Side chain swaps in a minibinder against a rhodanese-related sulfurtransferase

The starting design is a 76-residue minibinder that lays its second and third helices against a patch of helices and loops on its target, a rhodanese-related sulfurtransferase. All structures and effects on binding described here are computed, not measured in a laboratory.

Target sequence: MDGEISPSEVESLLETAEAPRIVDIRSPAAFRRGHIPGSENIPFDELPQRVESLAEADRIVTVCPHGQASVQAARLIGSYEGTDTARVESMHGGLTEWDGEFDTETTDATEGPDAPF

Starting binder sequence: PSRAEKLARLRQLIRELKRYGARGAKRKFDEAFDLITEMFVKYQISEDVLAAMKEFSRIFNVFEELGLYGADDDNQ

The predicted pose of the binder on its target:
Amino acid sequence: MDGEISPSEVESLLETAEAPRIVDIRSPAAFRRGHIPGSENIPFDELPQRVESLAEADRIVTVCPHGQASVQAARLIGSYEGTDTARVESMHGGLTEWDGEFDTETTDATEGPDAPF
Amino acid sequence: PSRAEKLARLRQLIRELKRYGARGAKRKFDEAFDLITEMFVKYQISEDVLAAMKEFSRIFNVFEELGLYGADDDNQ
Repeated sequence: MDGEISPSEVESLLETAEAPRIVDIRSPAAFRRGHIPGSENIPFDELPQRVESLAEADRIVTVCPHGQASVQAARLIGSYEGTDTARVESMHGGLTEWDGEFDTETTDATEGPDAPF
Repeated sequence: PSRAEKLARLRQLIRELKRYGARGAKRKFDEAFDLITEMFVKYQISEDVLAAMKEFSRIFNVFEELGLYGADDDNQ
């Protein structure tokens, strides 16, 4: 295995007791517009300072829009001594190929409060 | 190459990404990511490297949000 995982495999793992920690490396604005439920937003430039928070994880999946930068984020996380024993993978194809549930945290007043639909 | 040379090269790649946009961007991003990972593994991350990483991350985020890797949309 070369450290990539498909979106369908991630969906399957999220239904198990061994669900991975999903690390979304996009900007906070992109994360707020939509993300995998339960995922964490750690923008790429914050990884060196925040990678210690991942030290207890057994399995980590990095995600980005197209599955390219998340490969490098996974390599960076895997190179940290405290997480070098974790199974760190990047989601192939990225969020543009994600078919599962997608949370939003849009609370801005640009559109007003909750729409009926 | 030395740490200083790696950082200078990272900064050069950042300047090229800003100047040339999407042309050749994938290759430049890949090289920049490799440099960052190598500096992270081999050296303590210093403020100058972090500043370069933040600048790089801003460019990368723009390219990702504009879909320059997989879509031809150039509007926001």

From the binder's second helix, Phe33 and Ile36 rest on target Phe44, Asp34 forms a salt bridge with target Arg75, and Phe40 meets target Pro48, Leu76 and Tyr80. The third helix runs past target Asp45, Ala69 and Pro65. Each variant below is built from, and compared with, the best design so far, called the parent sequence.

R15E leaves predicted affinity about the same. This position in the binder's first helix has no lasting contact with the target as either arginine or glutamate, which may be why reversing its charge matters so little. The parent keeps Arg15.

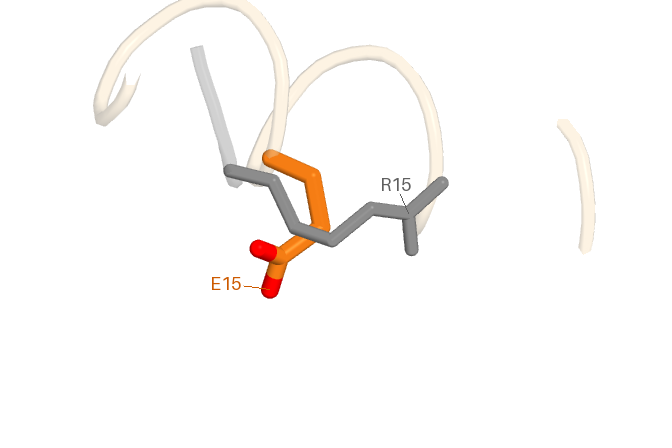
R15E, with the old side chain in gray and the new in orange; target residues, blue in close-ups, are too distant to appear here. The close-ups each come from a single predicted structure, whose polar contacts are dashed; the text counts only contacts that most of the models share.

F33L is predicted to disfavor complex formation. The binder's Phe33 lies against target Phe44, Ala69 and Gln72, and with leucine the binder cannot be placed reliably. A smaller, branched side chain may be a poor substitute for a flat ring here, and Phe33 stays.

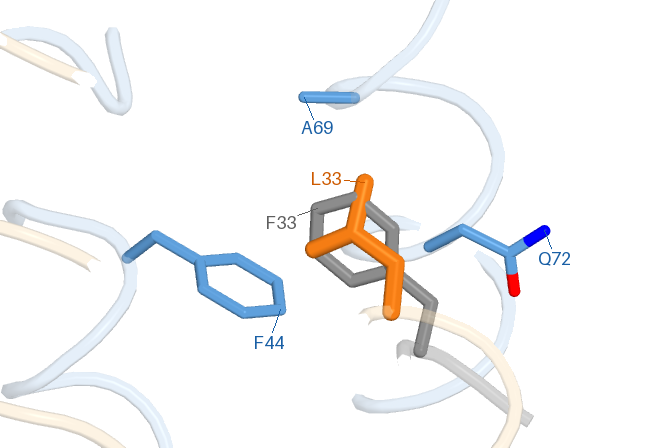
F33L beside target Phe44, Ala69 and Gln72.

With L50I+F56E, the modelled grip on the target loosens. In the parent's third helix, Leu50 grazes target Pro48 and Gln49, while Phe56 leans on target Phe44. The variant has no dependable pose and is dropped. A charge beside the target's aromatic ring could be costly, but the effects of the two swaps cannot be separated.

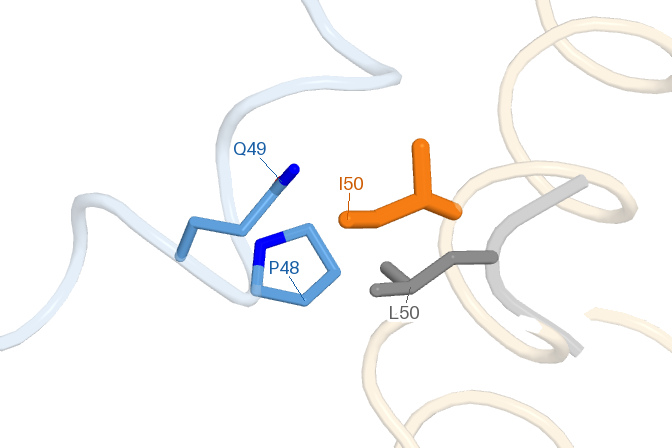
L50I near target Pro48 and Gln49.

T37I+Y69M has far higher predicted affinity than the parent. In the second helix, Thr37 only brushes target Gln72, Leu76 and Ser79, whereas Ile37 settles against Arg75 and Leu76. In the binder's tail loop, Met69 makes lighter contact with target Gln68 than Tyr69 does. Better nonpolar packing at position 37 is a plausible explanation, though this pair alone cannot assign the credit. Both swaps enter the parent sequence.

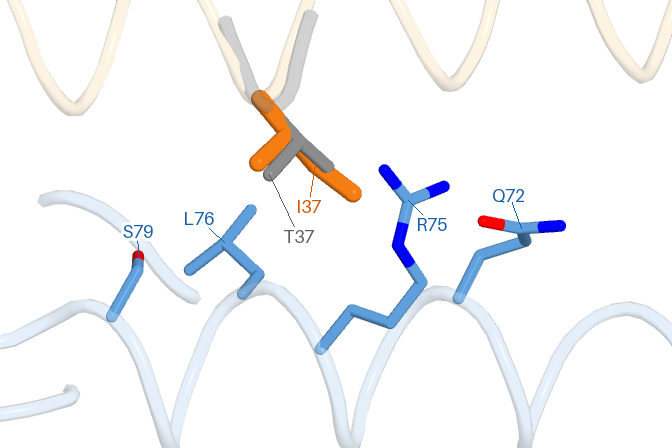
T37I with target Gln72, Arg75, Leu76 and Ser79.

S57E performs far worse than the new parent in the predictions. Ser57, in the third helix, sits against target Asp45, and glutamate leaves the binder without a convincing placement. A longer, negative side chain probably crowds and repels the aspartate. Serine is retained.

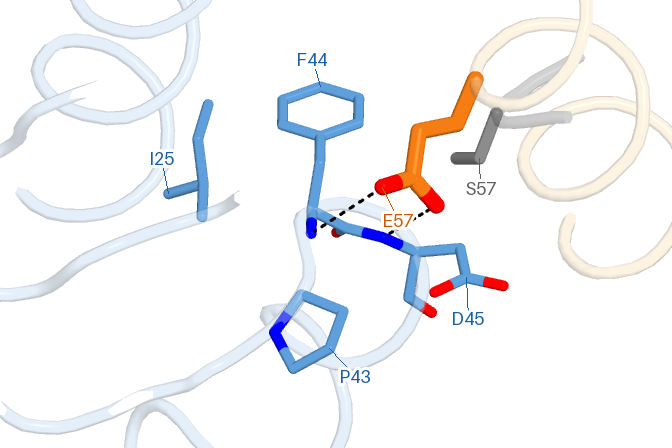
S57E among target Ile25, Pro43, Phe44 and Asp45.

Between I37V and the parent, the parent is the better predicted binder. Valine keeps the contact with target Arg75 but loses Leu76. Elsewhere, binder Asn61 gains target Ser27 and binder Glu64 loses target Cys64. Isoleucine stays, and its extra carbon seems to supply useful reach.

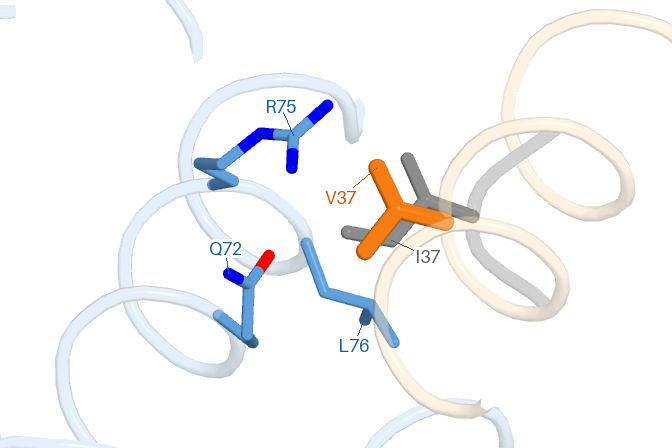
I37V facing target Gln72, Arg75 and Leu76.

I37D severely compromises predicted affinity. The packing against target Arg75 and Leu76 gives way to an uncertain pose, and the swap is rejected. Aspartate might look like a partner for the arginine, but the result suggests that this spot prefers a nonpolar group, suited to leucine and to the hydrocarbon stem of arginine.

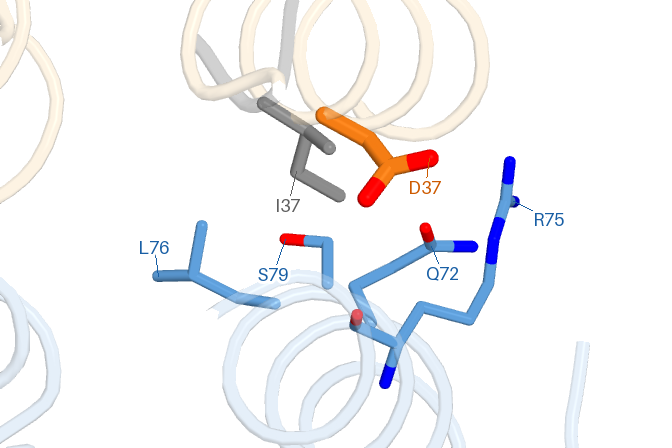
I37D with target Gln72, Arg75, Leu76 and Ser79.

A32G+G70N is expected to disfavor complex formation strongly. Position 32 has no stable target contact either way, and Asn70 in the tail loop merely skims target His66 and Gln68. Other contacts shift, with binder Phe33 losing target Ala69 and binder Ile36 losing target Phe44. Glycine may destabilize the second helix, although neither swap is tested alone. Neither is kept.

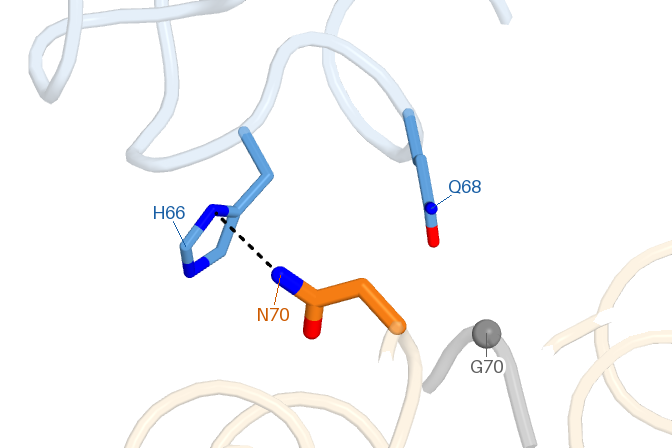
G70N near target His66 and Gln68, with the old binder laid onto the new pose.

F33M loosens the predicted grip. Methionine still reaches target Phe44 and Gln72 but misses Ala69, and binder Ile36 comes away from target Phe44. Together with the leucine result, this suggests that hydrophobicity is not enough and the ring's shape matters. The parent keeps Phe33.

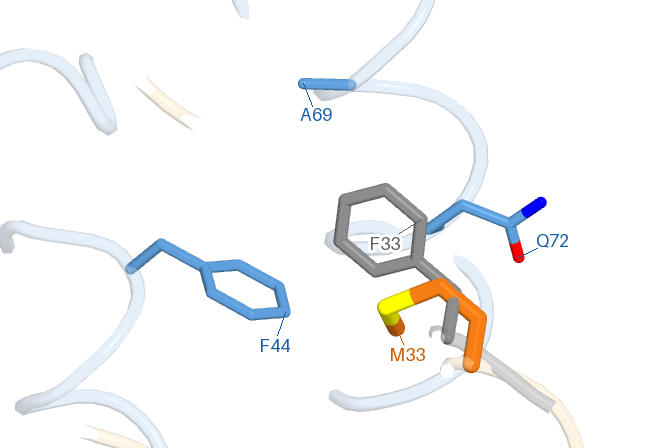
F33M beside target Phe44, Ala69 and Gln72.

For E64F, computed affinity is far lower than the parent's. Glu64, in the third helix, nestles against target Cys64 and Pro65 and hydrogen bonds with His66, including that residue's backbone. A phenylalanine side chain cannot supply such bonding, which may explain why no trustworthy pose emerges. The swap is discarded.

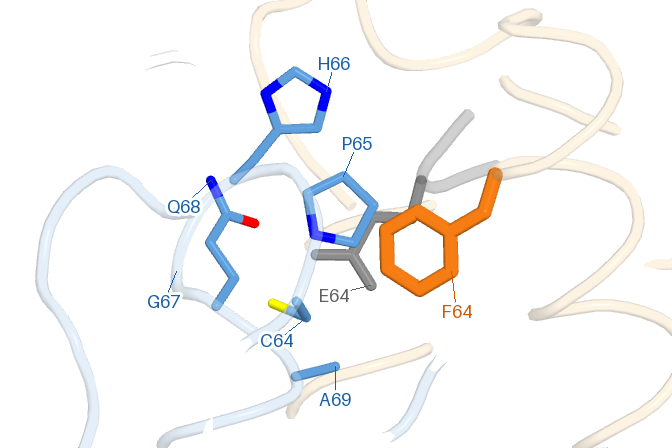
E64F at the target stretch from Cys64 to Ala69.

E64I is also predicted to perform far worse than the parent. Isoleucine holds on to target Pro65, but the Cys64 contact and the hydrogen bonds with His66 disappear. Nonpolar packing apparently cannot replace a polar fit to this loop, so Glu64 remains.

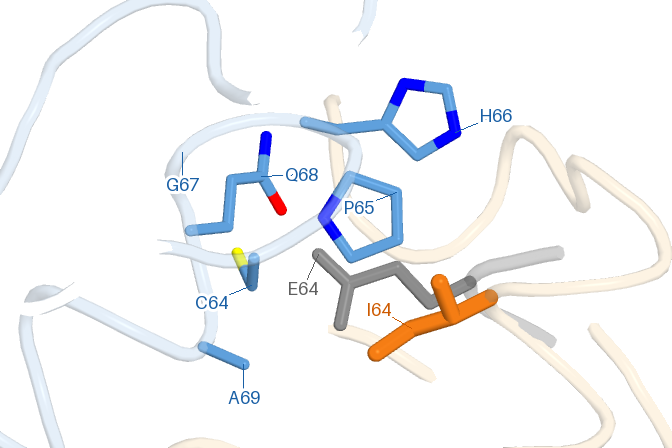
E64I alongside target Cys64 through Ala69.

Of M53F and the parent, the parent is by far the better binder in the model. Both side chains reach from the third helix to target Phe44, Asp45 and Pro48. With phenylalanine, however, binder Phe33, Ile36 and Glu64 lose target Ala69, Phe44 and Cys64, respectively. A rigid ring may force its surroundings to shift where flexible methionine adapts. Met53 stays.

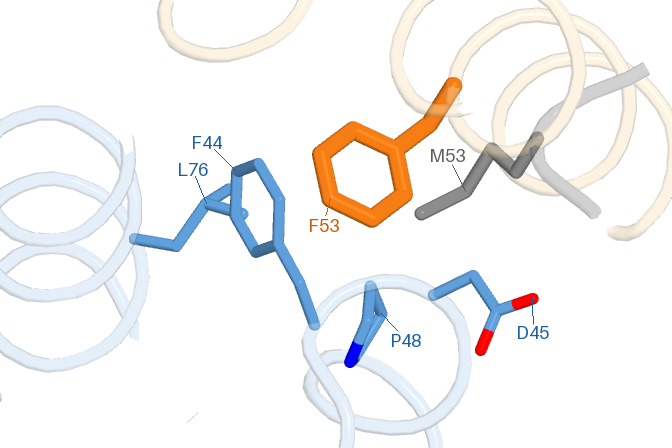
M53F among target Phe44, Asp45, Pro48 and Leu76.

Predicted affinity for M69Y+G70T is essentially unaltered. The tail loop makes firmer contact, with Tyr69 on target Gln68 and Ala69 and Thr70 on target His66. Meanwhile, binder Phe33 loses target Ala69 and binder Met53 loses target Phe44. The gains and losses may cancel, and the parent is unchanged.

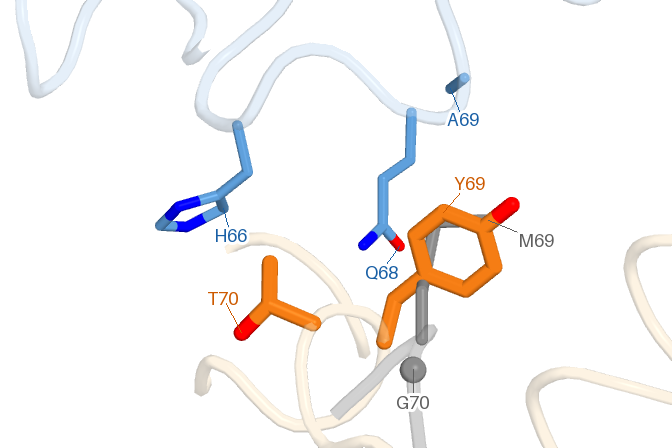
M69Y+G70T next to target His66, Gln68 and Ala69.

F60V is predicted to favor complex formation strongly. Phe60, in the third helix, presses on target Phe44 and Ala69, while valine hardly reaches Ala69. The gains come elsewhere: binder Ser57 hydrogen bonds to target Asp45, and binder Glu64 adds packing against target His66 and a hydrogen bond to the backbone of Gln68. Removing bulk probably lets the helix seat its polar groups better. Val60 joins the parent sequence.

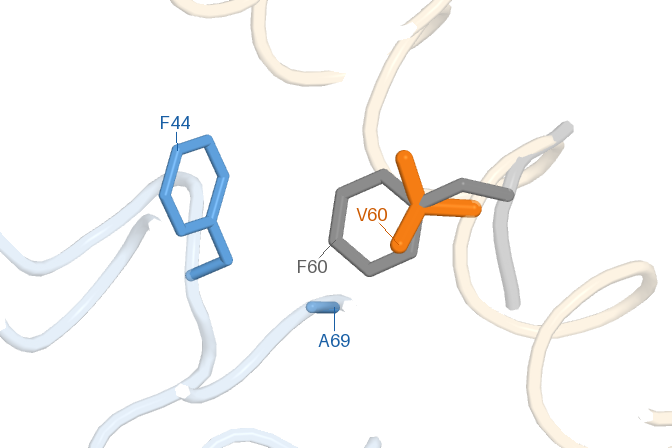
F60V opposite target Phe44 and Ala69.

With F56Y+E64D, the computed grip loosens sharply. Tyr56 engages target Phe44 more fully than Phe56 does and hydrogen bonds to Gln72. Asp64, though, loses glutamate's hydrogen bonds to the backbone of target His66, Gln68 and Ala69, and the bond from binder Ser57 to target Asp45 also goes. Aspartate may be too short despite having the same charge, but tyrosine could share the blame. Both swaps are dropped.

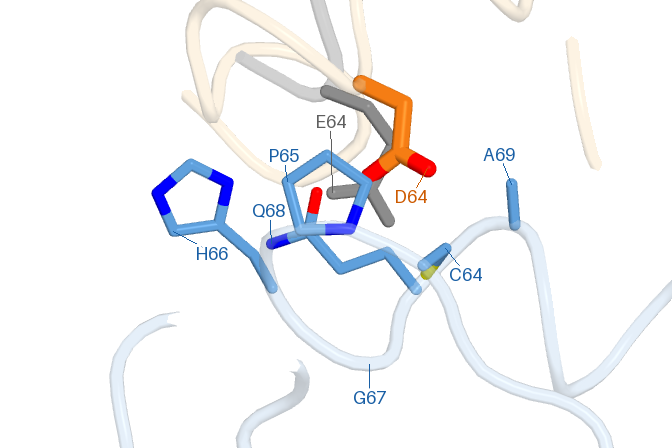
E64D with target Cys64 through Ala69.

F33L+M53Y has lower predicted affinity than the parent. Leu33 trades target Phe44 for Arg75, while Tyr53 adds packing against target Phe44 and Leu76 and a hydrogen bond to the Phe44 backbone. Binder Ile36 loses target Phe44, binder Phe40 loses target Tyr80, and binder Ser57 loses its hydrogen bond. The new contacts seem not to repay the disruption, and the pair is set aside.

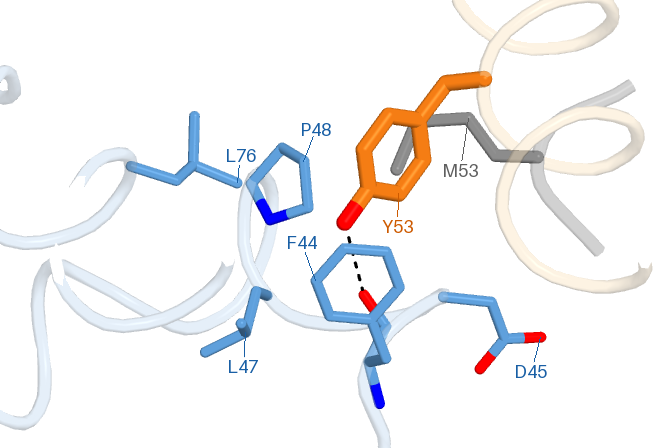
M53Y among target Phe44, Asp45, Leu47, Pro48 and Leu76.

Y43R is predicted to perform better than the parent. In the loop between the second and third helices, Tyr43 has no persistent target contact, whereas arginine just reaches target Glu81. Attraction between opposite charges could help, though so faint a contact is thin evidence. The swap is kept.

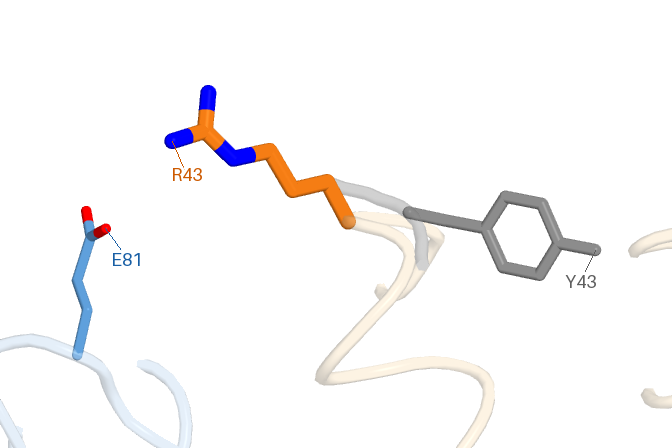
Y43R near target Glu81.

The best design overall carries T37I+Y43R+F60V+Y69M. It is predicted to bind far better than the starting design, and its interface is modelled with confidence.

Final binder sequence: PSRAEKLARLRQLIRELKRYGARGAKRKFDEAFDLIIEMFVKRQISEDVLAAMKEFSRIVNVFEELGLMGADDDNQ

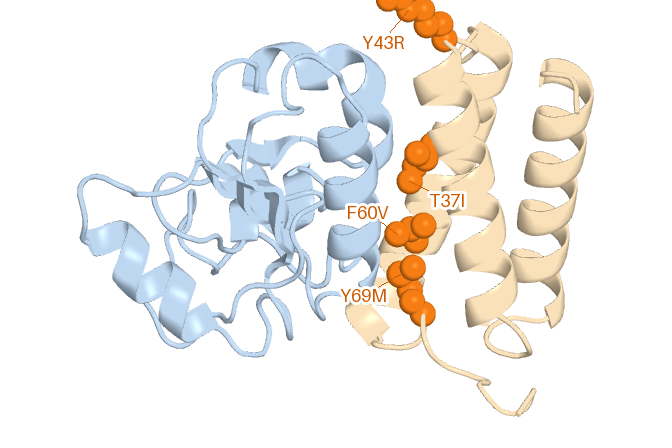
The whole final complex, with the target in pale blue, the binder in pale orange and the side chains that differ from the start as orange spheres.

Against this target, the predictions favor a nonpolar face on the binder's second helix: an aromatic ring at position 33 against target Phe44, and isoleucine at 37, long enough to reach target Leu76. Binder Ile36 and Phe40 extend that face and Asp34 pairs with target Arg75, though none of these is varied. At the edge, arginine is favored at binder position 43, near target Glu81.

On the third helix, the predictions favor flexible methionine at 53, small polar serine at 57 beside target Asp45, compact valine at 60, and glutamate at 64 to bond with the backbone of target His66, Gln68 and Ala69. They argue against acidic side chains at 37 and 57, aromatic bulk at 53 and 60, and nonpolar replacements at 64. A swap is best judged across the whole interface, since a side chain that touches less can leave its neighbors better placed.